Researcher: The site is mostly helical and mixes greasy side chains with polar and charged ones. How does an antibody cover the former without burying the latter unpartnered? The target is a Tetracyclin repressor-like C-terminal domain-containing protein from the Telluria group.

Target sequence: MNPDKLMIPLTQVLTRHREQILPMLGGKANGNARALLGNDAAMRTLATYSYALLPGLVRLTLKEPVFVDFVMTHRDQILERLLVQ

Starting antibody Fv: VH: DVQLQESGPSLVKPSQTLSLTCSVTGDSISDGYWSWIRKFPGNRLEYMGYVDYSGSTSYNPSLKSRISITRDTSKNQYYLDLNSVTTEDTATYYCANLFRLYWGQGTLVTVSA VL: DIVLTQSPATLSVTPGNSVSLSCRASQSVFGFLHWYQQKSHESPRLLIKAASILASGIPSRFSGSGSGTDFTLSINSVETEDFGMYFCQQLSDGILTFGGGTKLEIK

Modelled complex:
């Protein structure tokens, strides 16, 4: 599966769960999001936690390594979408 | 519903290997991170390590020389081996997935001569 | 190595009063902190996930706050069923650690 074709659908799913994801960033209004973006280990933890939020039908076809790599590759865009709302 | 069930001996002699099995139903261990945790008699919890979806492991550094976590995806089971145990390894052992927030019921293992 | 320090070690309270339990991390864990309750002979029960999200089925008298290094679990109007051990646990990258625990007991 081409990871770049997943950007819009996965971003929409992650945005749907932003109330569960944003607290892990330490809140929308502080600099924790920028510190998180610079920390590969913390971003992988966020990605792994977020994978567990995906619907079970999605997880049958989208394996965790592919999803985690997608989040790591597109971290700036994903976090920007989560923070704008 | 996802269930994790620990099994293995409740008594192990010092210097032997403690071996436990976690049987998982309702989710596949070919995906995710599958952990062992233990609780000592003083109620302290210790993260021991995990095996992940690729078979790669990560261990608590304090246990690194003695611990092995393995899996068998065909049985949907993963395992703990803790070598060279002492009475200080007496604890309740839990299997868990700490990202999906599943815990087993725990099994008490006593290390005694 | 991230160390979680919980205080106090033991907290005695009369039912009906409110309490706060502290968890301090040796370095930032962002919001990757969970709170568990554990009663004797039971598996840990998730109370609060991601510092502030109340877990399913947990009474609203429980709440969590904090980020980075300082986290608080609050219990408004403690009930007799709330006595037991409370642990914080961090999820920051490959280093999964638990705090030493706070024992909540009847005064």
């Amino acid at each position: 599966m081409n990871p770049d074709k997943l950007m819009i659908p996965l971003t929409q799913v992650l945005t749907r769960h932003r109330e569960q994801i944003l607290p892990m960033l330490g809140g929308k209004a502080n600099g924790n999001a920028r510190a998180l973006l610079g920390n590969d280990a913390a971003m992988r933890t966020l990605a792994t936690y977020s994978y567990a939020l995906l619907p079970g039908l999605v997880r049958l076809t989208l394996k965790e390594p592919v999803f985690v790599d997608f989040v790591m590759t597109h971290r700036d865009q994903i976090l920007e979408r989560l923070l704008v709302q | 519903d996802v269930q994790l069930q620990e099994s293995g001996p409740s008594l192990v002699k010092p210097s032997q290997t403690l071996s436990l099995t976690c049987s998982v139903t309702g989710d596949s261990i070919s995906d995710g991170y599958w952990s062992w945790i233990r609780k000592f008699p003083g109620n302290r919890l210790e993260y021991m390590g995990y095996v992940d979806y690729s078979g790669s492991t990560s261990y608590n550094p304090s246990l690194k020389s003695r611990i092995s976590i393995t899996r068998d995806t065909s049985k949907n089971q993963y395992y703990l081996d803790l070598n060279s145990v002492t009475t200080e390894d007496t604890a309740t052992y839990y299997c868990a997935n700490l990202f999906r927030l599943y815990w087993g019921q725990g099994t008490l293992v006593t290390v005694s001569a | 190595d991230i160390v979680l320090t919980q205080s106090p070690a033991t907290l005695s309270v009369t039912p009906g009063n409110s309490v706060s339990l502290s968890c301090r991390a040796s370095q930032s864990v962002f919001g990757f902190l969970h709170w568990y309750q554990q009663k004797s002979h039971e598996s840990p029960r998730l109370l609060i996930k991601a510092a502030s999200i109340l877990a399913s089925g947990i009474p609203s008298r429980f709440s969590g706050s904090g980020s980075g290094t300082d986290f608080t679990l609050s219990i408004n109007s403690v009930e007799t069923e709330d006595f037991g051990m409370y642990f914080c646990q961090q999820l920051s990258d490959g280093i999964l650690t638990f705090g030493g625990g706070t024992k909540l007991e009847i005064k």

Modeller: Every structure and binding effect here is inferred by computation, not observed. HC and LC mark the binder's heavy and light chains, each numbered sequentially. Each design is compared with the baseline, the best so far.

Researcher: So if I introduce LC G31->L and LC D93->Q, does binding go down?

Modeller: Yes, predicted binding drops sharply, and no reliable pose emerges. In the baseline, LC G31 in CDR-L1 makes a backbone-to-backbone hydrogen bond with target M24, while LC D93 in CDR-L3 only grazes target A41 and T45. Leucine may crowd that close backbone approach, but either replacement could be responsible.

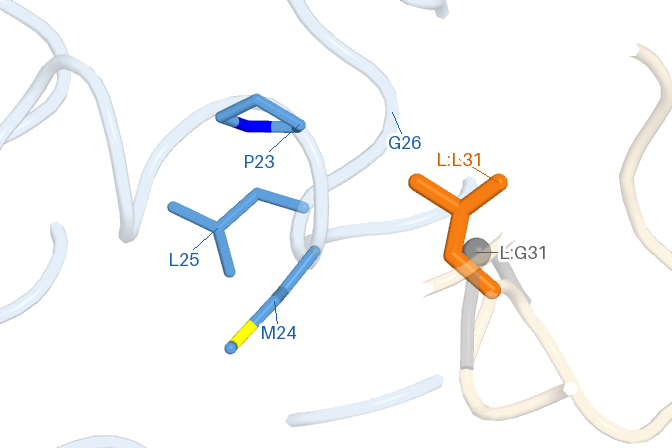
LC G31->L near target P23, M24, L25 and G26, with the old side chain gray, the new one orange and target residues blue. Only one of the repeated predictions is pictured each time, with dashes for its possible hydrogen bonds; the text goes by what most predictions agree on, which may be fewer bonds.

Researcher: Does the LC D93->N variant hold on to the target more tightly?

Modeller: Seemingly yes, and this predicted improvement becomes the baseline. The similarly sized, neutral asparagine rests against target A41. Target Y49 gains packing from HC F99 and LC F32 and a hydrogen bond from LC H34, while LC F32 leaves target A42 and LC L91 loses its backbone bond to target T45. The benefit may come from this wider resettling.

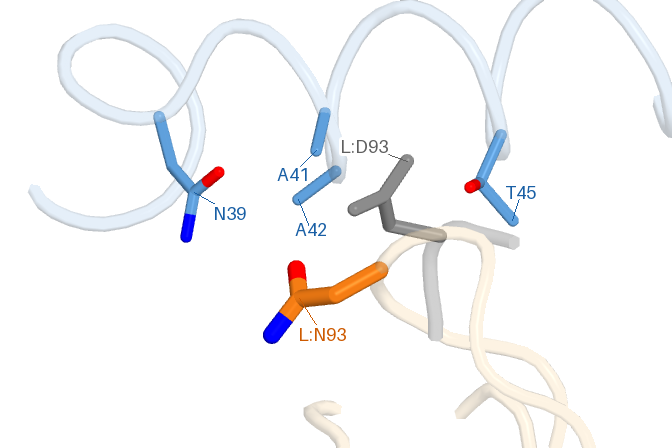
LC D93->N beside target N39, A41, A42 and T45.

Researcher: How would HC Y53->V with HC L101->F change the binder's engagement with the target?

Modeller: It strengthens predicted engagement, so both carry forward. In CDR-H2, valine packs against target P65 as tyrosine did. In CDR-H3, phenylalanine reaches target Y49, where leucine had no lasting contact, and HC D31 also picks up target K63. The added aromatic packing may help, though the pair shares the credit.

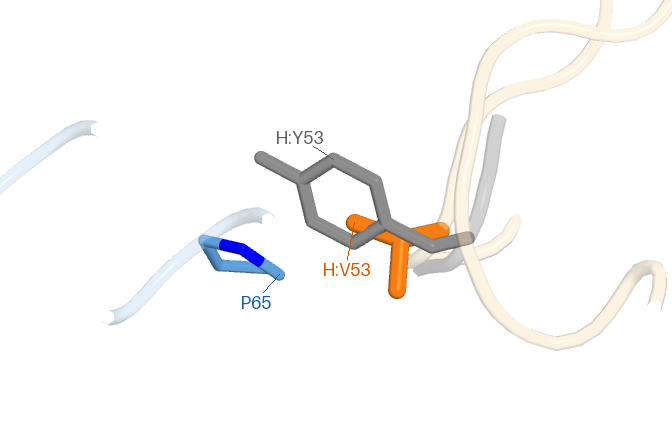
HC Y53->V beside target P65.

Researcher: Any binding benefit from HC D31->F with HC F99->G?

Modeller: None. The pair is a severe predicted liability, with no dependable pose. HC D31 in CDR-H1 had hydrogen bonds to target Y51 and the backbone of target E64, which a phenylalanine side chain cannot make. Glycine removes the CDR-H3 ring that covers target T48 and Y49. Either loss could matter.

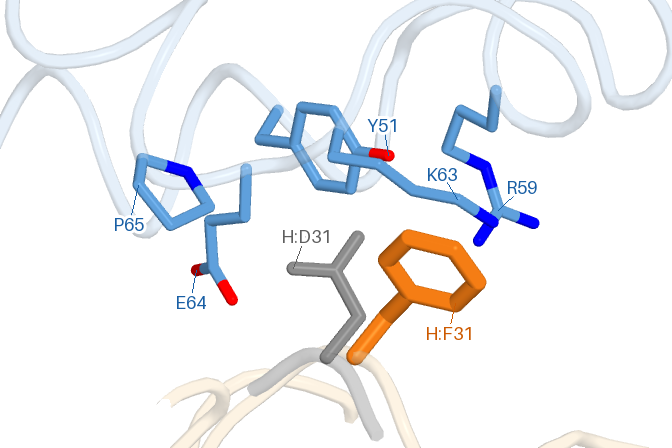
HC D31->F, laid onto the earlier design's pose, near target Y51, R59, K63, E64 and P65.

Researcher: If I introduce HC D31->S, LC G94->Y and LC L96->A, does binding go down?

Modeller: No, it is predicted to go up, and all three join the baseline. In CDR-L3, glycine only brushed target T45; tyrosine lies across target R44, T45 and T48, hydrogen bonding to the R44 backbone and to T48. Serine gives up the aspartate's hydrogen bonds but removes a negative charge beside target E64. LC position 96 has no stable contact either way.

The design improves despite losing the salt bridge from HC R100 to target E64 and the packing of HC F101 on target Y49. The tyrosine is a plausible contributor, but it isn't isolated.

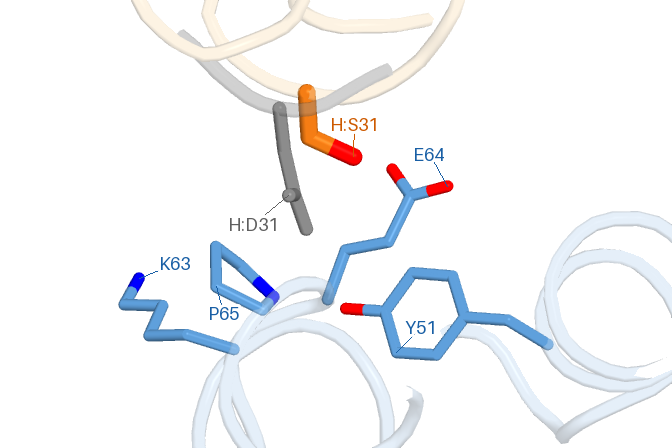
HC D31->S near target Y51, K63, E64 and P65.

Researcher: Does the LC I53->L variant grip more tightly?

Modeller: Seemingly not; its predicted grip stays similar, so isoleucine remains. Both isomers pack against target Q20 and P23 from CDR-L2, suggesting that this spot tolerates either branching pattern.

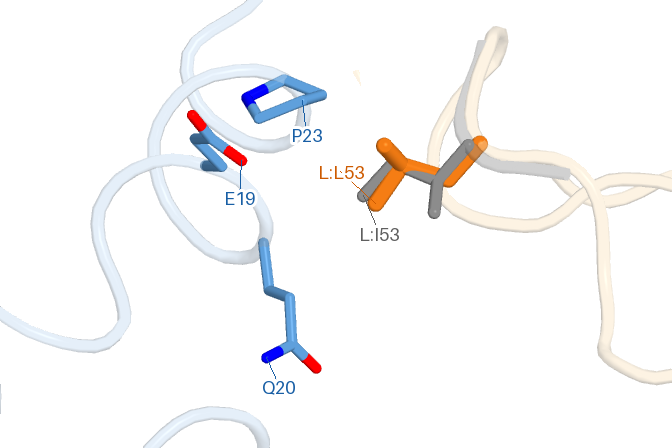
LC I53->L beside target E19, Q20 and P23.

Researcher: How would LC I53->V with LC Y94->A change engagement?

Modeller: It weakens modelled engagement. Valine keeps target P23 but no longer reaches Q20. Alanine only skims target T45, giving up the tyrosine's packing and hydrogen bonds, and LC L91 loses the backbone bond it has with target Y49 in the baseline. Both smaller side chains cover less surface, which probably explains the decline.

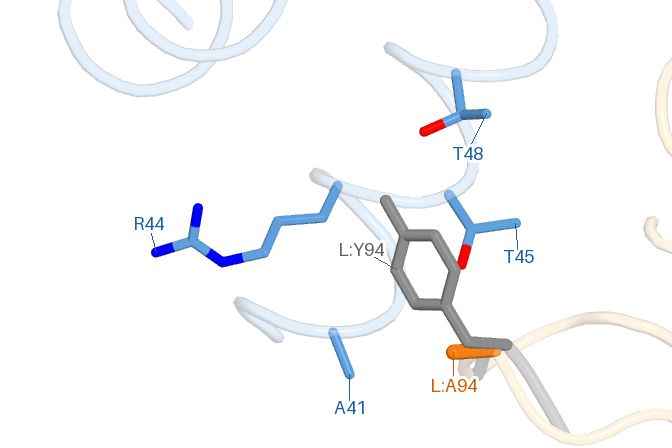
LC Y94->A near target A41, R44, T45 and T48.

Researcher: Any binding benefit from HC Y33->Q, LC I53->L and LC L91->G?

Modeller: None. Predicted binding is far worse, and the pose becomes uncertain. LC I53->L was harmless alone, so suspicion falls on the others. Glutamine removes the CDR-H1 ring lying against target T48, and glycine removes the CDR-L3 side chain lying against target Y49.

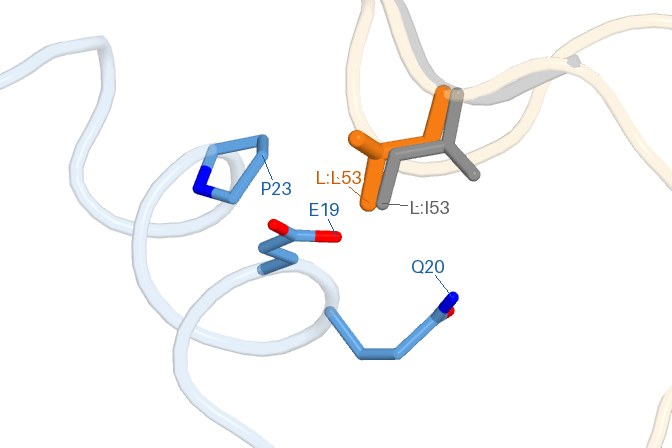
LC I53->L, laid onto the earlier design's pose, near target E19, Q20 and P23.

Researcher: So if I introduce LC S92->Y, does binding go down?

Modeller: Yes, the prediction drops. The backbone of this CDR-L3 serine bonds to target T45. Tyrosine instead bonds to the backbone of target A52 and packs against target L53. Meanwhile HC R100 loses target A52, LC F32 loses target L36, and LC L91 loses its bond to target Y49. The ring seems to win its contacts by shifting the binder.

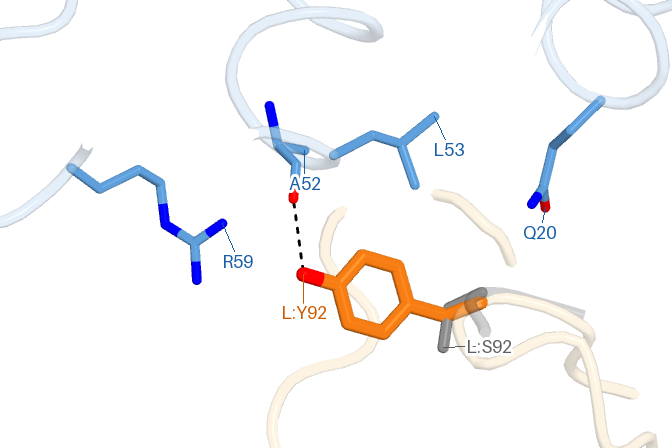
LC S92->Y, with the old binder laid onto the new pose, near target Q20, A52, L53 and R59.

Researcher: Does the variant with HC L98->F and HC F99->L hold on more tightly?

Modeller: Seemingly not; its modelled grip loosens greatly. HC position 98 goes from grazing target Y49 to no consistent contact. Leucine at HC 99 still meets target T48 and Y49, but LC F32 loses target L36, HC R100 loses target A52, and the bond from LC L91 to target Y49 disappears. CDR-H3 may be fitting differently, although these contacts don't fully explain so large a fall.

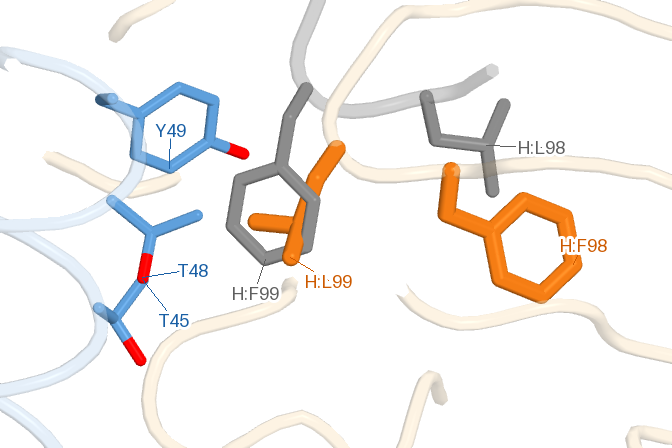
HC F99->L and HC L98->F near target T45, T48 and Y49.

Researcher: How would HC V53->Y with LC N93->D change engagement?

Modeller: It leaves predicted engagement about the same, and the baseline stands. Tyrosine covers target E64 and P65 just as valine does. Aspartate settles against target A41, which the asparagine now only brushes, and LC F32 regains target A42. Both restore starting residues, so neither earlier replacement looks essential in this setting.

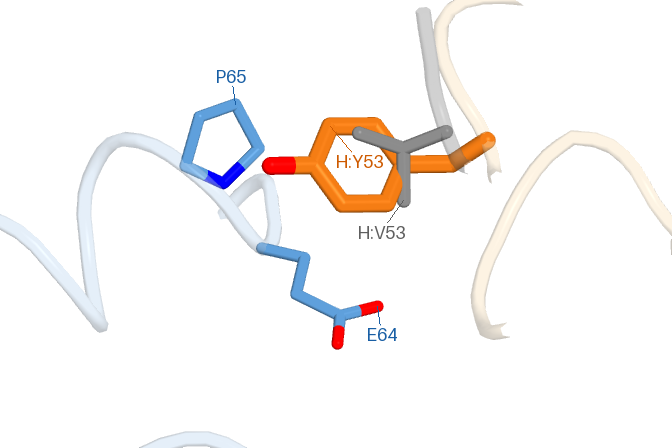
HC V53->Y beside target E64 and P65.

Researcher: Any binding benefit from HC F99->L alone?

Modeller: None. It is a large predicted liability by itself. Leucine keeps target T48 but loses Y49. LC H34 also stops packing on that tyrosine, LC L91 loses its bond to it, and LC F32 leaves target L36. Both designs with leucine here fare badly, so I infer that the flat ring supports the surrounding fit in a way that hydrophobicity alone cannot.

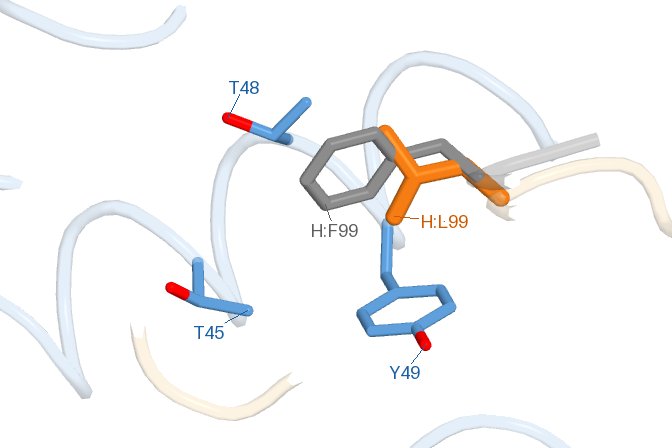
HC F99->L near target T45, T48 and Y49.

Researcher: If I introduce HC F101->L and LC L91->I, does binding go down?

Modeller: Yes, computed binding drops. HC position 101 loses a faint touch on target Y49. Isoleucine at LC 91 still packs against that tyrosine but lacks the backbone hydrogen bond, perhaps because branching near the backbone alters the loop. HC R100 trades target A52 for a salt bridge with target E64, without rescuing the design. Neither replacement can be blamed alone.

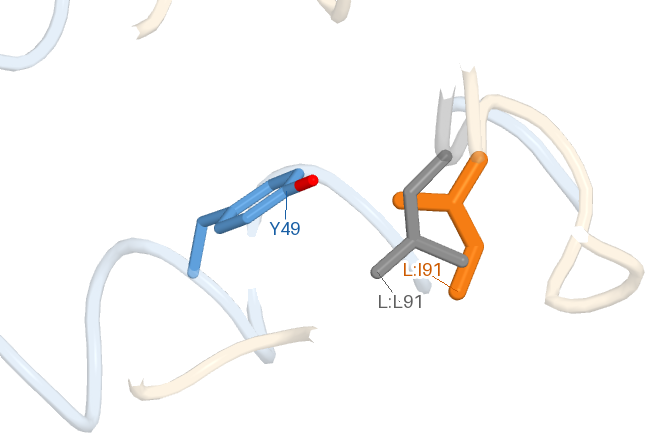
LC L91->I beside target Y49.

Researcher: Does the variant with HC Y33->R, LC K49->T and LC S52->F hold on more tightly?

Modeller: Seemingly not; its predicted grip is much looser. Arginine forms a salt bridge with target E64, but the tyrosine's packing on target T48 goes, as does the backbone bond from HC G32 to target E64. In the LC framework, the shorter threonine loses lysine's hydrogen bond to target Q20. LC position 52 only grazes target P23 either way. The new charge pair apparently cannot offset the combined losses.

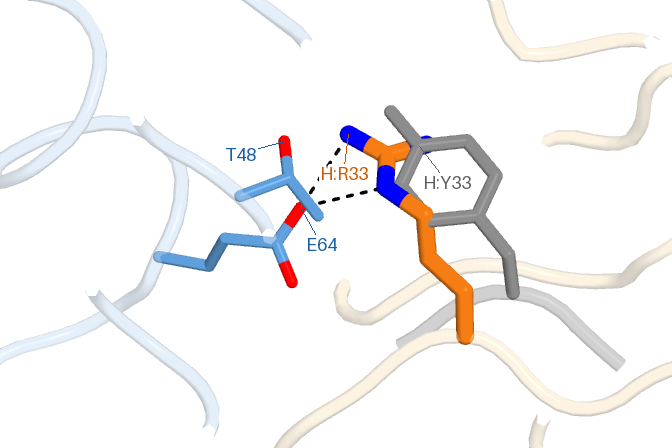
HC Y33->R near target T48 and E64.

Researcher: How would LC S92->V with LC Y94->V change engagement?

Modeller: It weakens engagement in the prediction. Valine at LC 92 preserves the backbone bond to target T45. Valine at LC 94 loses the tyrosine's hold on target R44, T45 and T48, and LC L91 lets go of target Y49. This again points to the tyrosine, though again with a second replacement present.

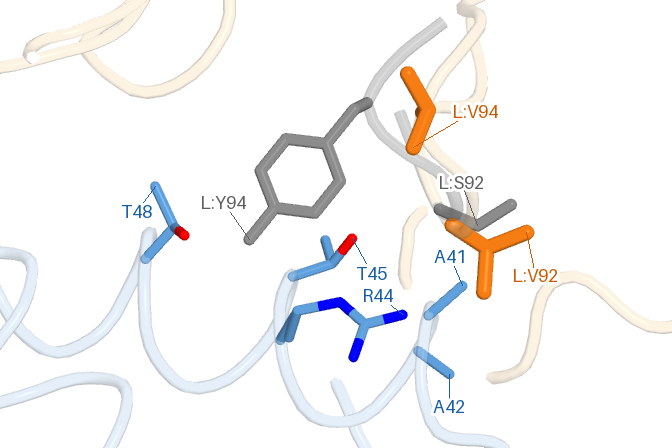
LC Y94->V and LC S92->V near target A41, A42, R44, T45 and T48.

Researcher: Any binding benefit from LC N93->D alone?

Modeller: No predicted benefit, no harm, so asparagine stays. It lightly touches target A41 and T45, whereas aspartate packs against A41. Its earlier advantage seems to depend on the surrounding residues, and these contacts don't say why.

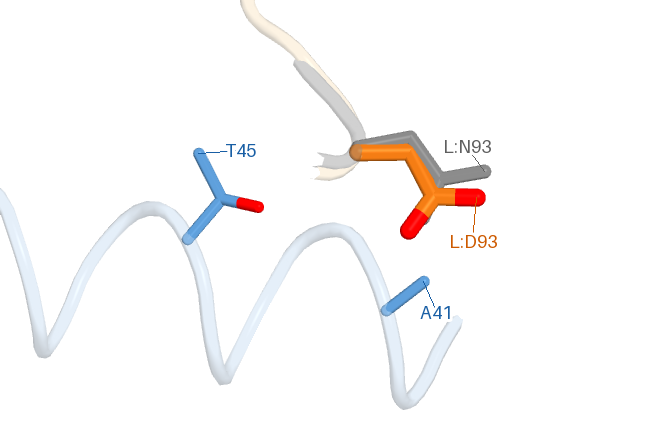
LC N93->D beside target A41 and T45.

Researcher: So if I introduce HC G32->R, does binding go down?

Modeller: Yes, it is expected to drop. The CDR-H1 glycine's backbone bond to target E64 disappears, and arginine sits near the likewise positive target R59. LC L91 also loses target Y49, and framework residue LC S67 loses its bond to the backbone of target G26. Repulsion and added bulk could both unsettle the fit.

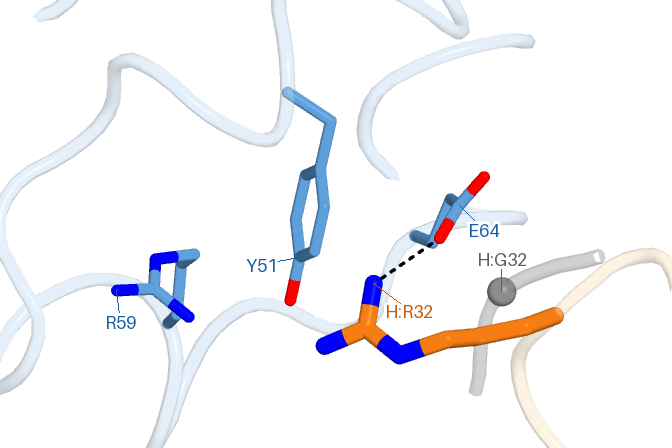
HC G32->R near target Y51, R59 and E64.

Researcher: Does the LC F30->G variant hold on more tightly?

Modeller: Seemingly not; its computed grip loosens drastically. This CDR-L1 ring covers target A35, L36 and A42, whereas glycine merely brushes target M24 and G26. New packing between LC A50 and target M24 doesn't compensate. Uncovering that hydrophobic patch is the likely cost, perhaps along with a floppier loop.

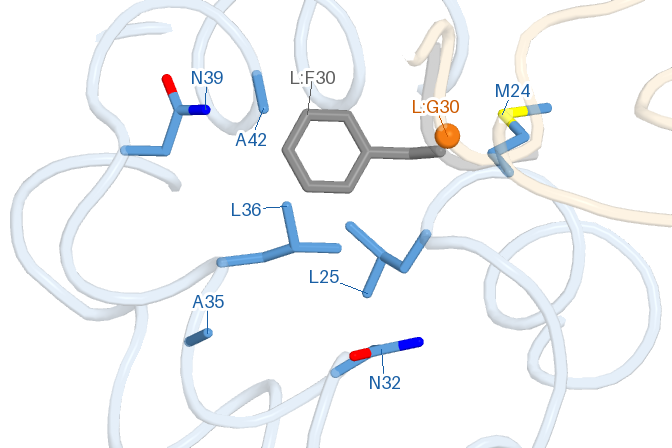
LC F30->G near target M24, L25, N32, A35, L36, N39 and A42.

Researcher: Which design comes out best overall?

Modeller: The one carrying HC D31->S, Y53->V and L101->F with LC D93->N, G94->Y and L96->A. It is predicted to bind far better than the start, with a confidently modelled interface.

Its sequence is: VH: DVQLQESGPSLVKPSQTLSLTCSVTGDSISSGYWSWIRKFPGNRLEYMGYVDVSGSTSYNPSLKSRISITRDTSKNQYYLDLNSVTTEDTATYYCANLFRFYWGQGTLVTVSA VL: DIVLTQSPATLSVTPGNSVSLSCRASQSVFGFLHWYQQKSHESPRLLIKAASILASGIPSRFSGSGSGTDFTLSINSVETEDFGMYFCQQLSNYIATFGGGTKLEIK

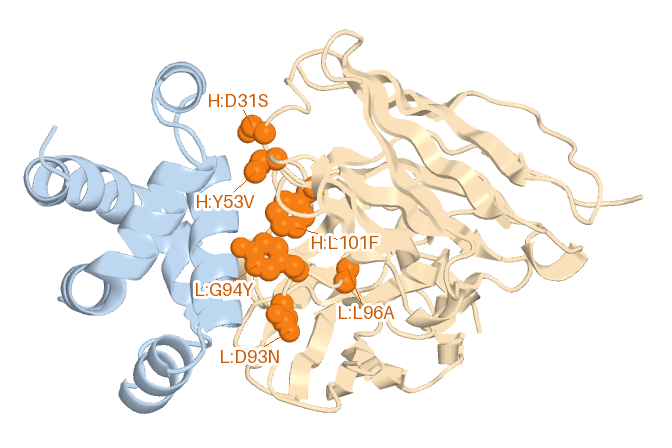
The whole final complex, with the target pale blue, the binder pale orange and side chains that differ from the start as orange spheres.

Researcher: What does this target want from a binder?

Modeller: The predictions favor aromatic rings over its helical surface. Single replacements make the strongest case for LC F30 on target A35, L36 and A42, and HC F99 on target T48 and Y49. Combined replacements support LC Y94 across target R44, T45 and T48, HC Y33 on target T48, and LC L91 on target Y49. LC F32 and H34 also surround that tyrosine, though neither is varied.

They favor glycine where the backbone bonds to the target at HC 32 and, less certainly, LC 31, and a small residue at LC 92. There is latitude for isoleucine or leucine at LC 53, asparagine or aspartate at LC 93, and probably valine or tyrosine at HC 53. They disfavor shrinking the anchoring rings, adding positive charge near target R59, and gaining a salt bridge or new contact at the expense of the fit around target T48 and Y49.